Client: The target is CRISPR type III-B/RAMP module-associated protein Cmr5.

Target sequence: MEILDMKCAEYGNKIVEEIGNASEKNKIESMITKALGVLQEDGVYAFALYTKSKSGDGGVEKITARVVHDKACKLLKDDKIELLPGSCNSFLDDLRSHLANDVDKLFLAKELLERTLVYARYHAKALNSVSHSGGV

Starting minibinder sequence: FTAEVLERLKQPDPVAAHQEALDIIEEAYKKGEAGEISLRSYYEVMRGIVNSFEKDGPDRALAERFDRIMTKIGGDSPVFVHLRQMVLNAAQ

Predicted starting complex, target first:
């Protein structure tokens, strides 16, 4: 679905734009990669818990985890997705309440979030790539 | 959109029900290319059609039409591929 892939790309870009720290892009990319690994191996709820547990404001890694957690919730609530209801105070509570017992919708959410994080990782790699030796 | 499709599936003639449901979806896809229909709405409609086809078994032409329409909507998403396969199997 082209529209849904564009939404994944849109949110992937928004994650990196909000963080915006090119001097520490390797930390951004590393946190996204860790979060993606948890999502792929352990599922949506574990991913949401992991990013929440890493969230904060004291450094790029914690900021990245917070932004990933927030944008993941907002993606699933987007008017073109609607896998979660539009009012959300807690991503974890919403996942437990609305998706825990719907395997098909959980797999749809996982697929969308995986695509979004892949896009976000590419955007992080592209941040101010002024050096060929700048990788992690 | 979702309610209209599901109402058509309640008709006593299953061939008419399936044809009219697919007509509504195909028209909405052509007009809804501006993105007014959510992923959840498409999923609920697809699940409703799969349930109807399993109950009443579509003829092969209707199952193939469903497969073509849903390929355009769901692409290669594993969930949507599974739903399409269930309909194709029910047509046998």
């Amino acid at each position: 679905m082209e529209i849904l892939d564009m939404k994944c790309a849109e949110y992937g870009n928004k994650i990196v734009e909000e963080i915006g720290n090119a001097s520490e892009k390797n930390k951004i990319e590393s946190m996204i990669t860790k979060a993606l690994g948890v999502l792929q191996e352990d599922g949506v709820y574990a991913f949401a818990l992991y990013t929440k547990s890493k969230s904060g404001d004291g450094g790029v890694e914690k900021i990245t985890a917070r932004v990933v957690h927030d944008k993941a919730c907002k993606l699933l609530k987007d008017d073109k997705i609607e896998l979660l209801p539009g009012s959300c105070n807690s991503f974890l509570d919403d996942l437990r309440s609305h998706l825990a017992n719907d395997v098909d919708k959980l797999f749809l959410a996982k697929e969308l979030l995986e695509r979004t994080l892949v896009y976000a990782r590419y955007h992080a790699k592209a941040l101010n790539s002024v050096s060929h030796s700048g990788g992690v | 959109f979702t309610a209209e499709v599901l109402e058509r599936l309640k008709q006593p003639d299953p061939v008419a029900a399936h044809q009219e449901a697919l007509d509504i979806i195909e028209e909405a896809y052509k007009k809804g290319e501006a993105g007014e229909i959510s992923l959840r709405s498409y999923y609920e409609v697809m699940r409703g059609i799969v349930n109807s086809f399993e109950k009443d078994g579509p003829d092969r032409a209707l199952a193939e039409r469903f497969d073509r329409i849903m390929t355009k909507i769901g692409g290669d998403s594993p969930v949507f591929v599974h739903l399409r396969q269930m309909v194709l199997n029910a047509a046998q």

Consultant: All structures and binding outcomes here are computational predictions, and none has been measured.

Client: What does Glu36Gln + Asn51Glu + Ile69Val do to the binder?

Consultant: The starting design has no reliable placement on the target, so these residues have no contacts to assign. The variant is predicted to be neutral and is equally hard to place. The starting design stays.

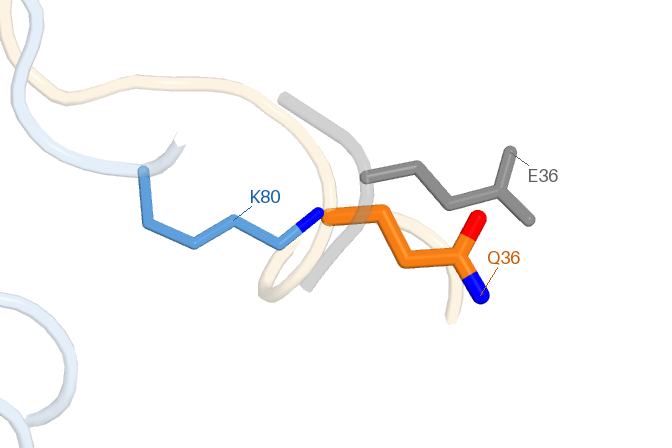
Glu36Gln near target Lys80, with the old side chain gray, the new one orange and target residues blue. These views use one predicted model apiece and draw its polar contacts as dashes; a bond that most other predictions lack is treated as absent in the text.

Client: What about Glu44Tyr, in helix 3?

Consultant: Glu44 likewise has no defined partner. This mutation is predicted to boost binding greatly and gives the best design so far. Tyr44 only grazes target Lys105, which hardly explains so large a gain.

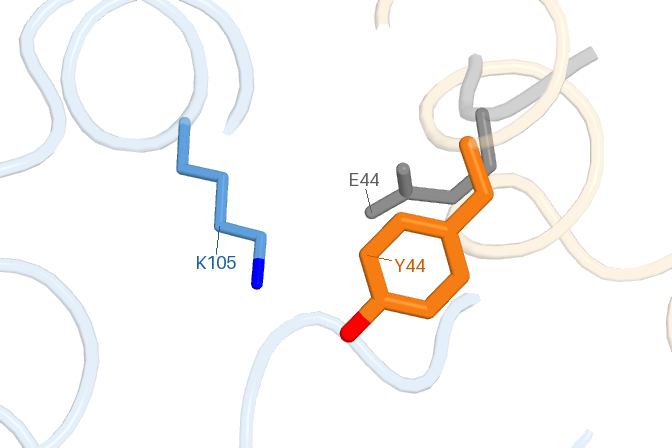
Glu44Tyr near target Lys105.

Client: And adding Ser77Asp?

Consultant: Ser77 sits in a loop without lasting target contact. The mutation is predicted to be neutral and is dropped. Asp77 forms a salt bridge with target Arg115, while binder Val79 gains target Leu4 and binder Phe80 loses target Ile3, changes that may cancel.

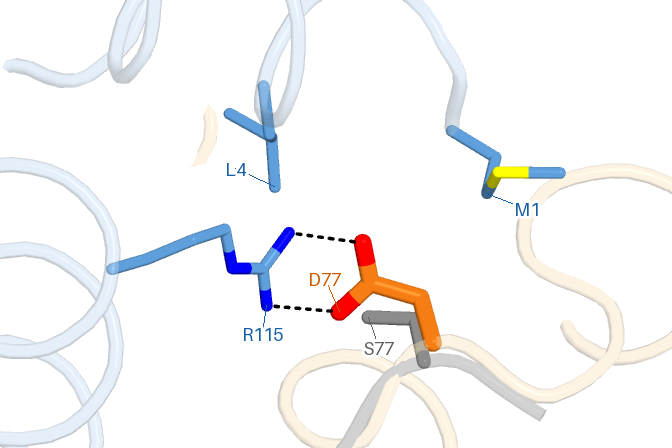
Ser77Asp with target Met1, Leu4 and Arg115.

Client: How does Leu39Ile + Val79Tyr + Phe80Ile fare?

Consultant: Leu39, in helix 3, nestles against target Leu4, Ile81, Leu83 and Leu108, with a backbone hydrogen bond to Lys80. In helix 5, Val79 touches target Leu108 and Leu112, and Phe80 touches target Ile3 and Leu4. The variant comes out far behind in the prediction and cannot be placed reliably. This hydrophobic patch may be sensitive to shape, but no single mutation can be blamed.

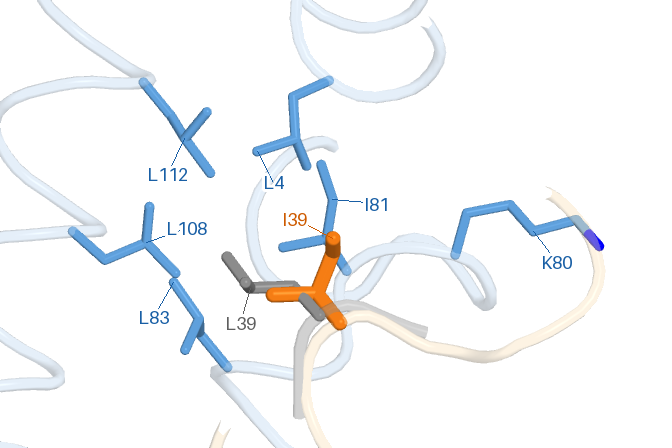
Leu39Ile among target Leu4, Ile81, Leu83 and Leu108.

Client: What happens with His82Tyr?

Consultant: His82, in helix 5, hydrogen-bonds to target Asp104 and rests against it, Phe107 and Leu108. The mutation is predicted to be beneficial and is carried forward. Tyr82 keeps those contacts, and its larger ring may fill the site better. Binder Tyr43 now touches target Asp104 in place of binder Met86, and binder Phe80 leaves target Ile3.

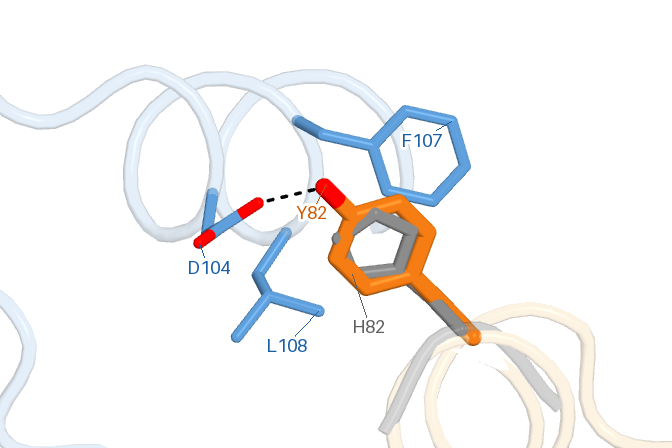
His82Tyr with target Asp104, Phe107 and Leu108.

Client: And Glu7Leu + Val50Arg + Ser77Asp?

Consultant: Glu7 in helix 1 and Val50 in helix 3 have no stable partners, while Ser77 now touches target Met1. The variant is predicted to bind more tightly and becomes the best design so far. Leu7 makes no contact, but Arg50 forms a salt bridge with target Asp104, as does Asp77 with target Arg115. Binder Arg47 switches from target Asp104 to Asp102, and binder Met46 and Val79 gain target Asp104 and Leu4, respectively. Charge pairing probably helps, though no mutation is isolated here.

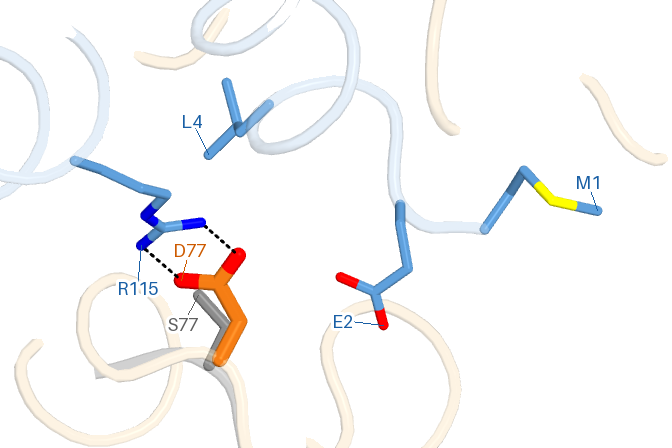
Ser77Asp with target Met1, Glu2, Leu4 and Arg115.

Client: What does Tyr43Lys do?

Consultant: Tyr43, in helix 3, hydrogen-bonds to target Asp102 and lies against Asp104, Lys105 and Leu108. The predicted effect is strongly negative, leaving no dependable binding mode. Lysine probably cannot replace the ring's broad packing surface.

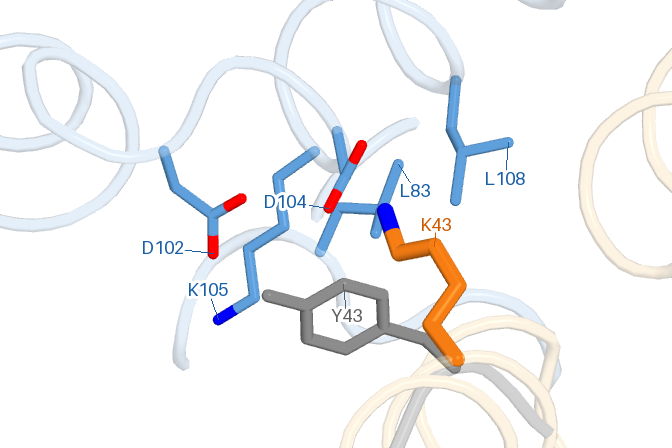
Tyr43Lys overlaid on the earlier pose, with target Asp102, Asp104, Lys105 and Leu108.

Client: And Asn51Glu alone?

Consultant: Asn51, in helix 3, has no regular target partner. Predicted binding is unchanged, probably because glutamate finds none either. Asparagine stays.

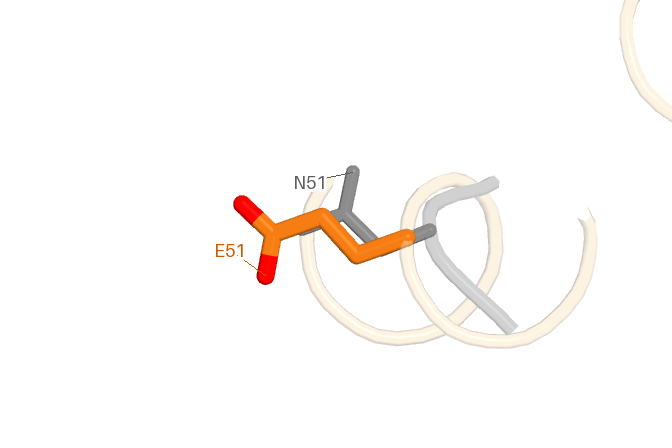
Close-up of Asn51Glu.

Client: How about Ile73Arg, in helix 4?

Consultant: Ile73 shares a backbone hydrogen bond with target Met1. The mutation is predicted to diminish binding sharply, and the binder's placement becomes uncertain. A backbone bond does not explain this; arginine may disturb the binder's own packing.

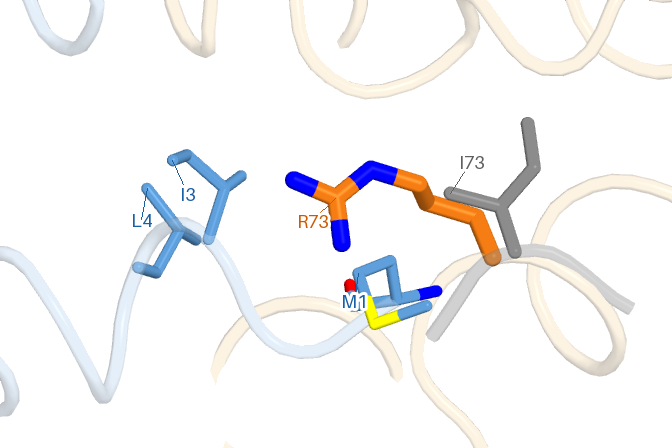
Ile73Arg overlaid on the earlier pose, with target Met1, Ile3 and Leu4.

Client: What about Lys10Ala?

Consultant: Lys10, in helix 1, makes no sustained target contact. The mutation is predicted to be neutral and is not kept. Alanine also stays out of the interface.

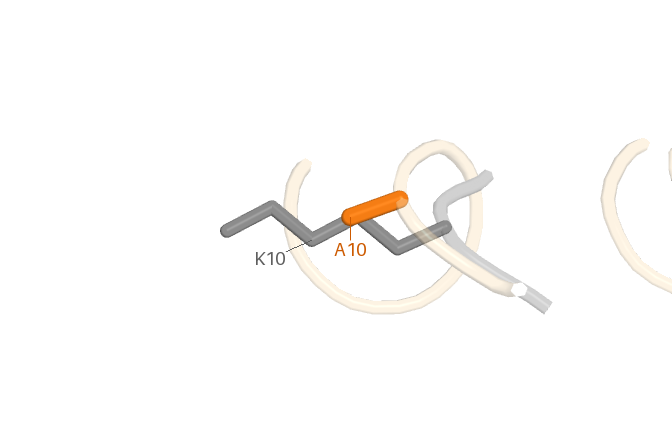
Close-up of Lys10Ala.

Client: And Arg47Met?

Consultant: Arg47, in helix 3, forms a salt bridge with target Asp102. The mutation is predicted to be highly deleterious, and no convincing complex emerges. Losing a positive charge beside this acidic patch is a likely cause.

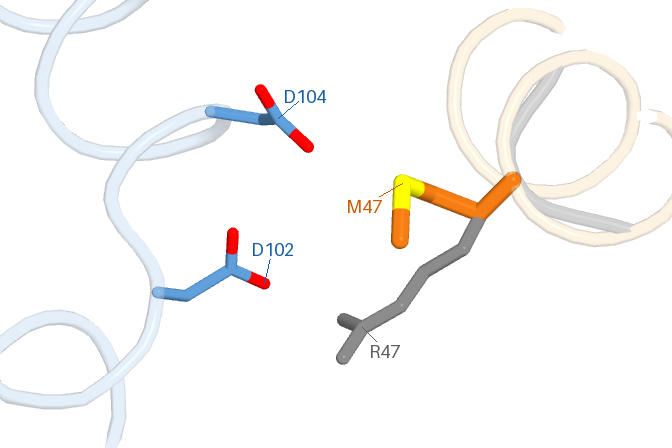
Arg47Met overlaid on the earlier pose, with target Asp102 and Asp104.

Client: How does Gln11Lys fare?

Consultant: Gln11 is a loop residue without a target partner. The variant comes out level in the prediction and is set aside. The added charge finds no partner either.

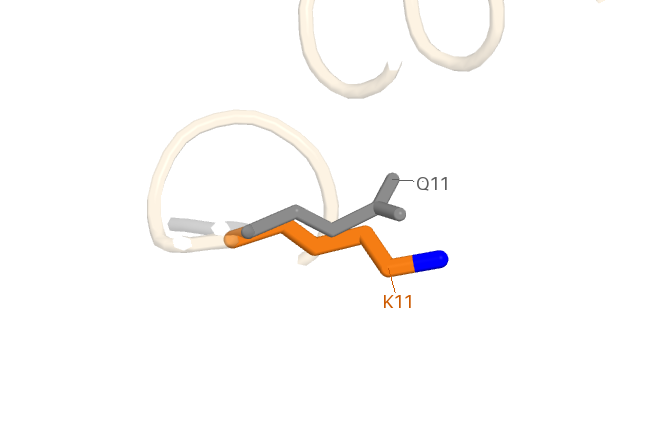
Close-up of Gln11Lys.

Client: What about Pro14Thr + Tyr44Glu + Asn51Glu?

Consultant: Loop residue Pro14 and Asn51 lack lasting contacts, and Tyr44 just brushes target Lys105. The variant comes out ahead in the prediction and is now the best design so far. None of the new residues holds onto the target, so contacts do not explain the gain. Tyr44, so helpful earlier, is evidently dispensable in this setting.

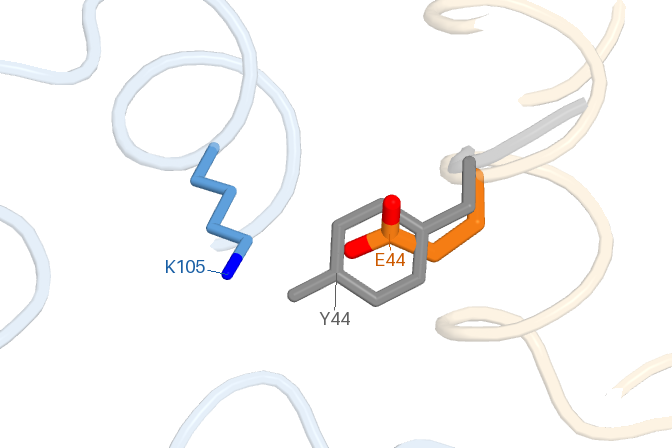
Tyr44Glu near target Lys105.

Client: And Leu39Phe + Tyr43Glu + Val79Tyr?

Consultant: Leu39 occupies its hydrophobic patch, Tyr43 spans target Asp102, Asp104, Lys105 and Leu108, and Val79 meets target Leu4, Leu108, Glu111 and Leu112. The variant is predicted to bind far more weakly, with no trustworthy placement. Glutamate may repel the target's aspartates, and the larger rings may crowd the patch, but these effects cannot be separated.

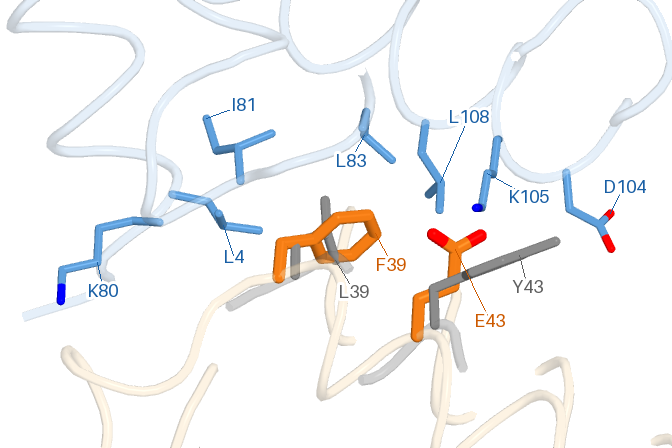
Leu39Phe + Tyr43Glu with target Leu4, Ile81, Leu83, Asp104, Lys105 and Leu108.

Client: What does Arg8Tyr + Gly35Tyr + Tyr43Val do?

Consultant: Arg8, in helix 1, forms a salt bridge with target Glu82. Loop residue Gly35 skims target Ile3 and Lys80, and Tyr43 sits as before. The predicted effect is negative. Tyr8 loses the bridge, and Val43 scarcely reaches target Lys105 and Leu108. Tyr35 settles against target Ile3, and binder Glu44 pairs with target Lys105. Binder Arg47 pairs with target Asp104 but nears the target's like-charged Lys105. The losses apparently outweigh the gains.

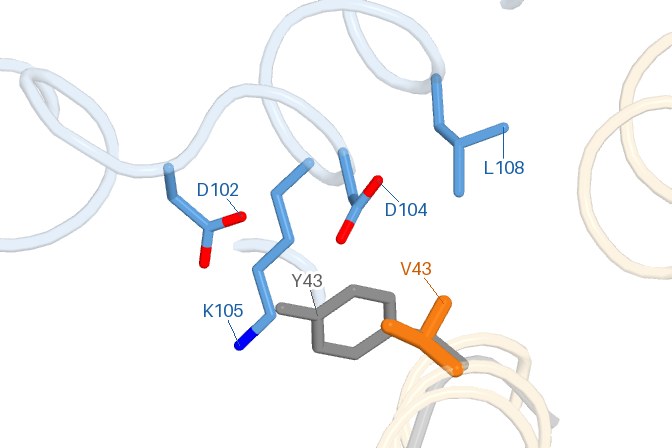
Tyr43Val with target Asp102, Asp104, Lys105 and Leu108.

Client: How about Arg8Glu + Leu39Phe + Arg50Lys?

Consultant: Arg8 and Arg50 pair with target Glu82 and Asp104, respectively, and Leu39 fills its patch. The variant is predicted to bind more weakly. Phe39 keeps leucine's contacts, but Glu8 has no partner, Lys50 hardly reaches target Asp104, and binder Val79 loses target Leu4. The lost salt bridges are a plausible cause, though phenylalanine may contribute.

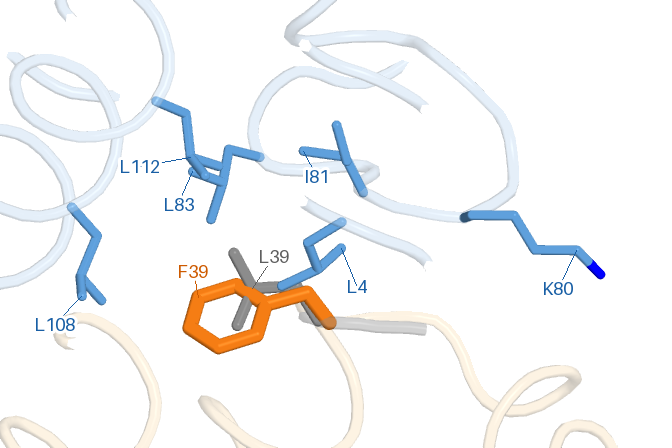
Leu39Phe among target Leu4, Ile81, Leu83 and Leu108.

Client: And Tyr43Lys on the current design?

Consultant: Tyr43 still bonds to target Asp102 and covers Asp104, Lys105 and Leu108. The mutation is again predicted to diminish binding greatly, leaving no clear binding mode. This suggests that a positive charge cannot stand in for the ring, even near aspartates.

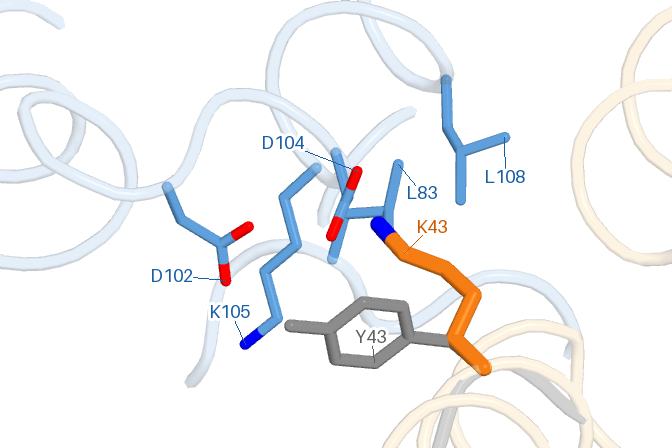
Tyr43Lys overlaid on the earlier pose, with target Asp102, Asp104, Lys105 and Leu108.

Client: What happens with Asp59Asn?

Consultant: Asp59 lies in a loop with no persistent target contact. The mutation is predicted to be neutral and is not retained. Asparagine does not engage the target either.

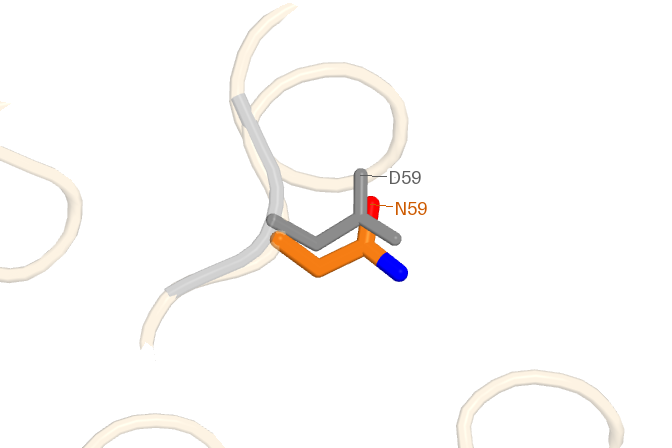
Close-up of Asp59Asn.

Client: And Glu36Gln + Leu39Ile + Asp77Gln?

Consultant: Loop residues Glu36 and Asp77 form salt bridges with target Lys80 and Arg115, respectively, while Leu39 touches target Leu4, Ile81, Leu83 and Leu108. The variant comes out behind in the prediction. The bridges give way to hydrogen bonds, from Gln36 to target Lys80 and from Gln77 to the backbone of target Met1. Ile39 loses target Leu83 and Leu108. Both lost charge pairing and isoleucine's different branching may contribute.

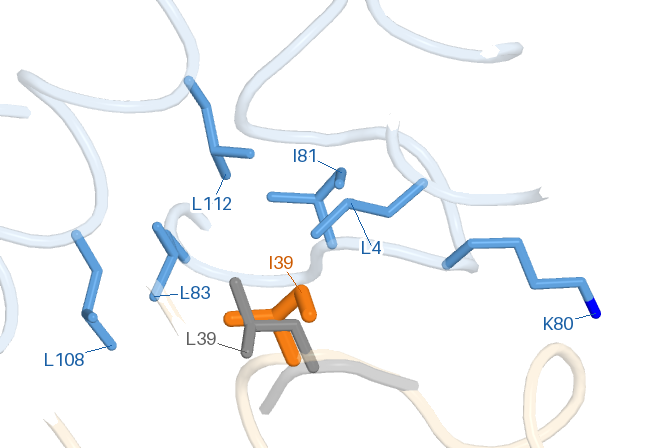
Leu39Ile among target Leu4, Ile81, Leu83 and Leu108.

Client: Which design is best overall?

Consultant: The one carrying Glu7Leu + Pro14Thr + Val50Arg + Asn51Glu + Ser77Asp + His82Tyr, with position 44 back to glutamate. It is predicted to bind far more tightly than the start, through a confidently modelled interface.

Its sequence: FTAEVLLRLKQPDTVAAHQEALDIIEEAYKKGEAGEISLRSYYEVMRGIRESFEKDGPDRALAERFDRIMTKIGGDDPVFVYLRQMVLNAAQ

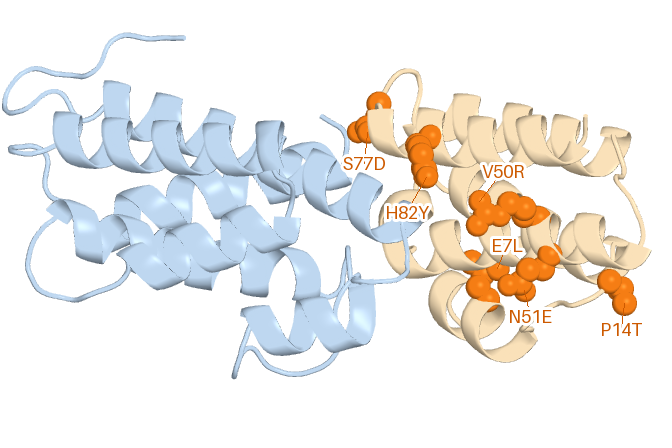
The final complex, with the target pale blue, the binder pale orange and side chains that differ from the start as orange spheres.

Client: What does this target want from a binder?

Consultant: The predictions favor a hydrophobic center surrounded by matching charges. Binder Leu39, Val79 and Phe80 cover the patch around target Leu4 and Leu108. Tyrosines at 43 and 82 combine ring packing with hydrogen bonds to target Asp102 and Asp104.

Around them, the predictions favor arginines at 8 and 50, facing target Glu82 and Asp104, and acidic residues at 36 and 77, facing target Lys80 and Arg115, although that support comes from combined mutations. Arg47 and Ile73 also look worth keeping: neither has a steady contact in the final model, but replacing either alone carries a large predicted cost earlier on.

The predictions disfavor lysine at 43, methionine at 47 and arginine at 73, along with combinations that remove the Tyr43 ring, reshape positions 39 and 79, or give up the surrounding salt bridges.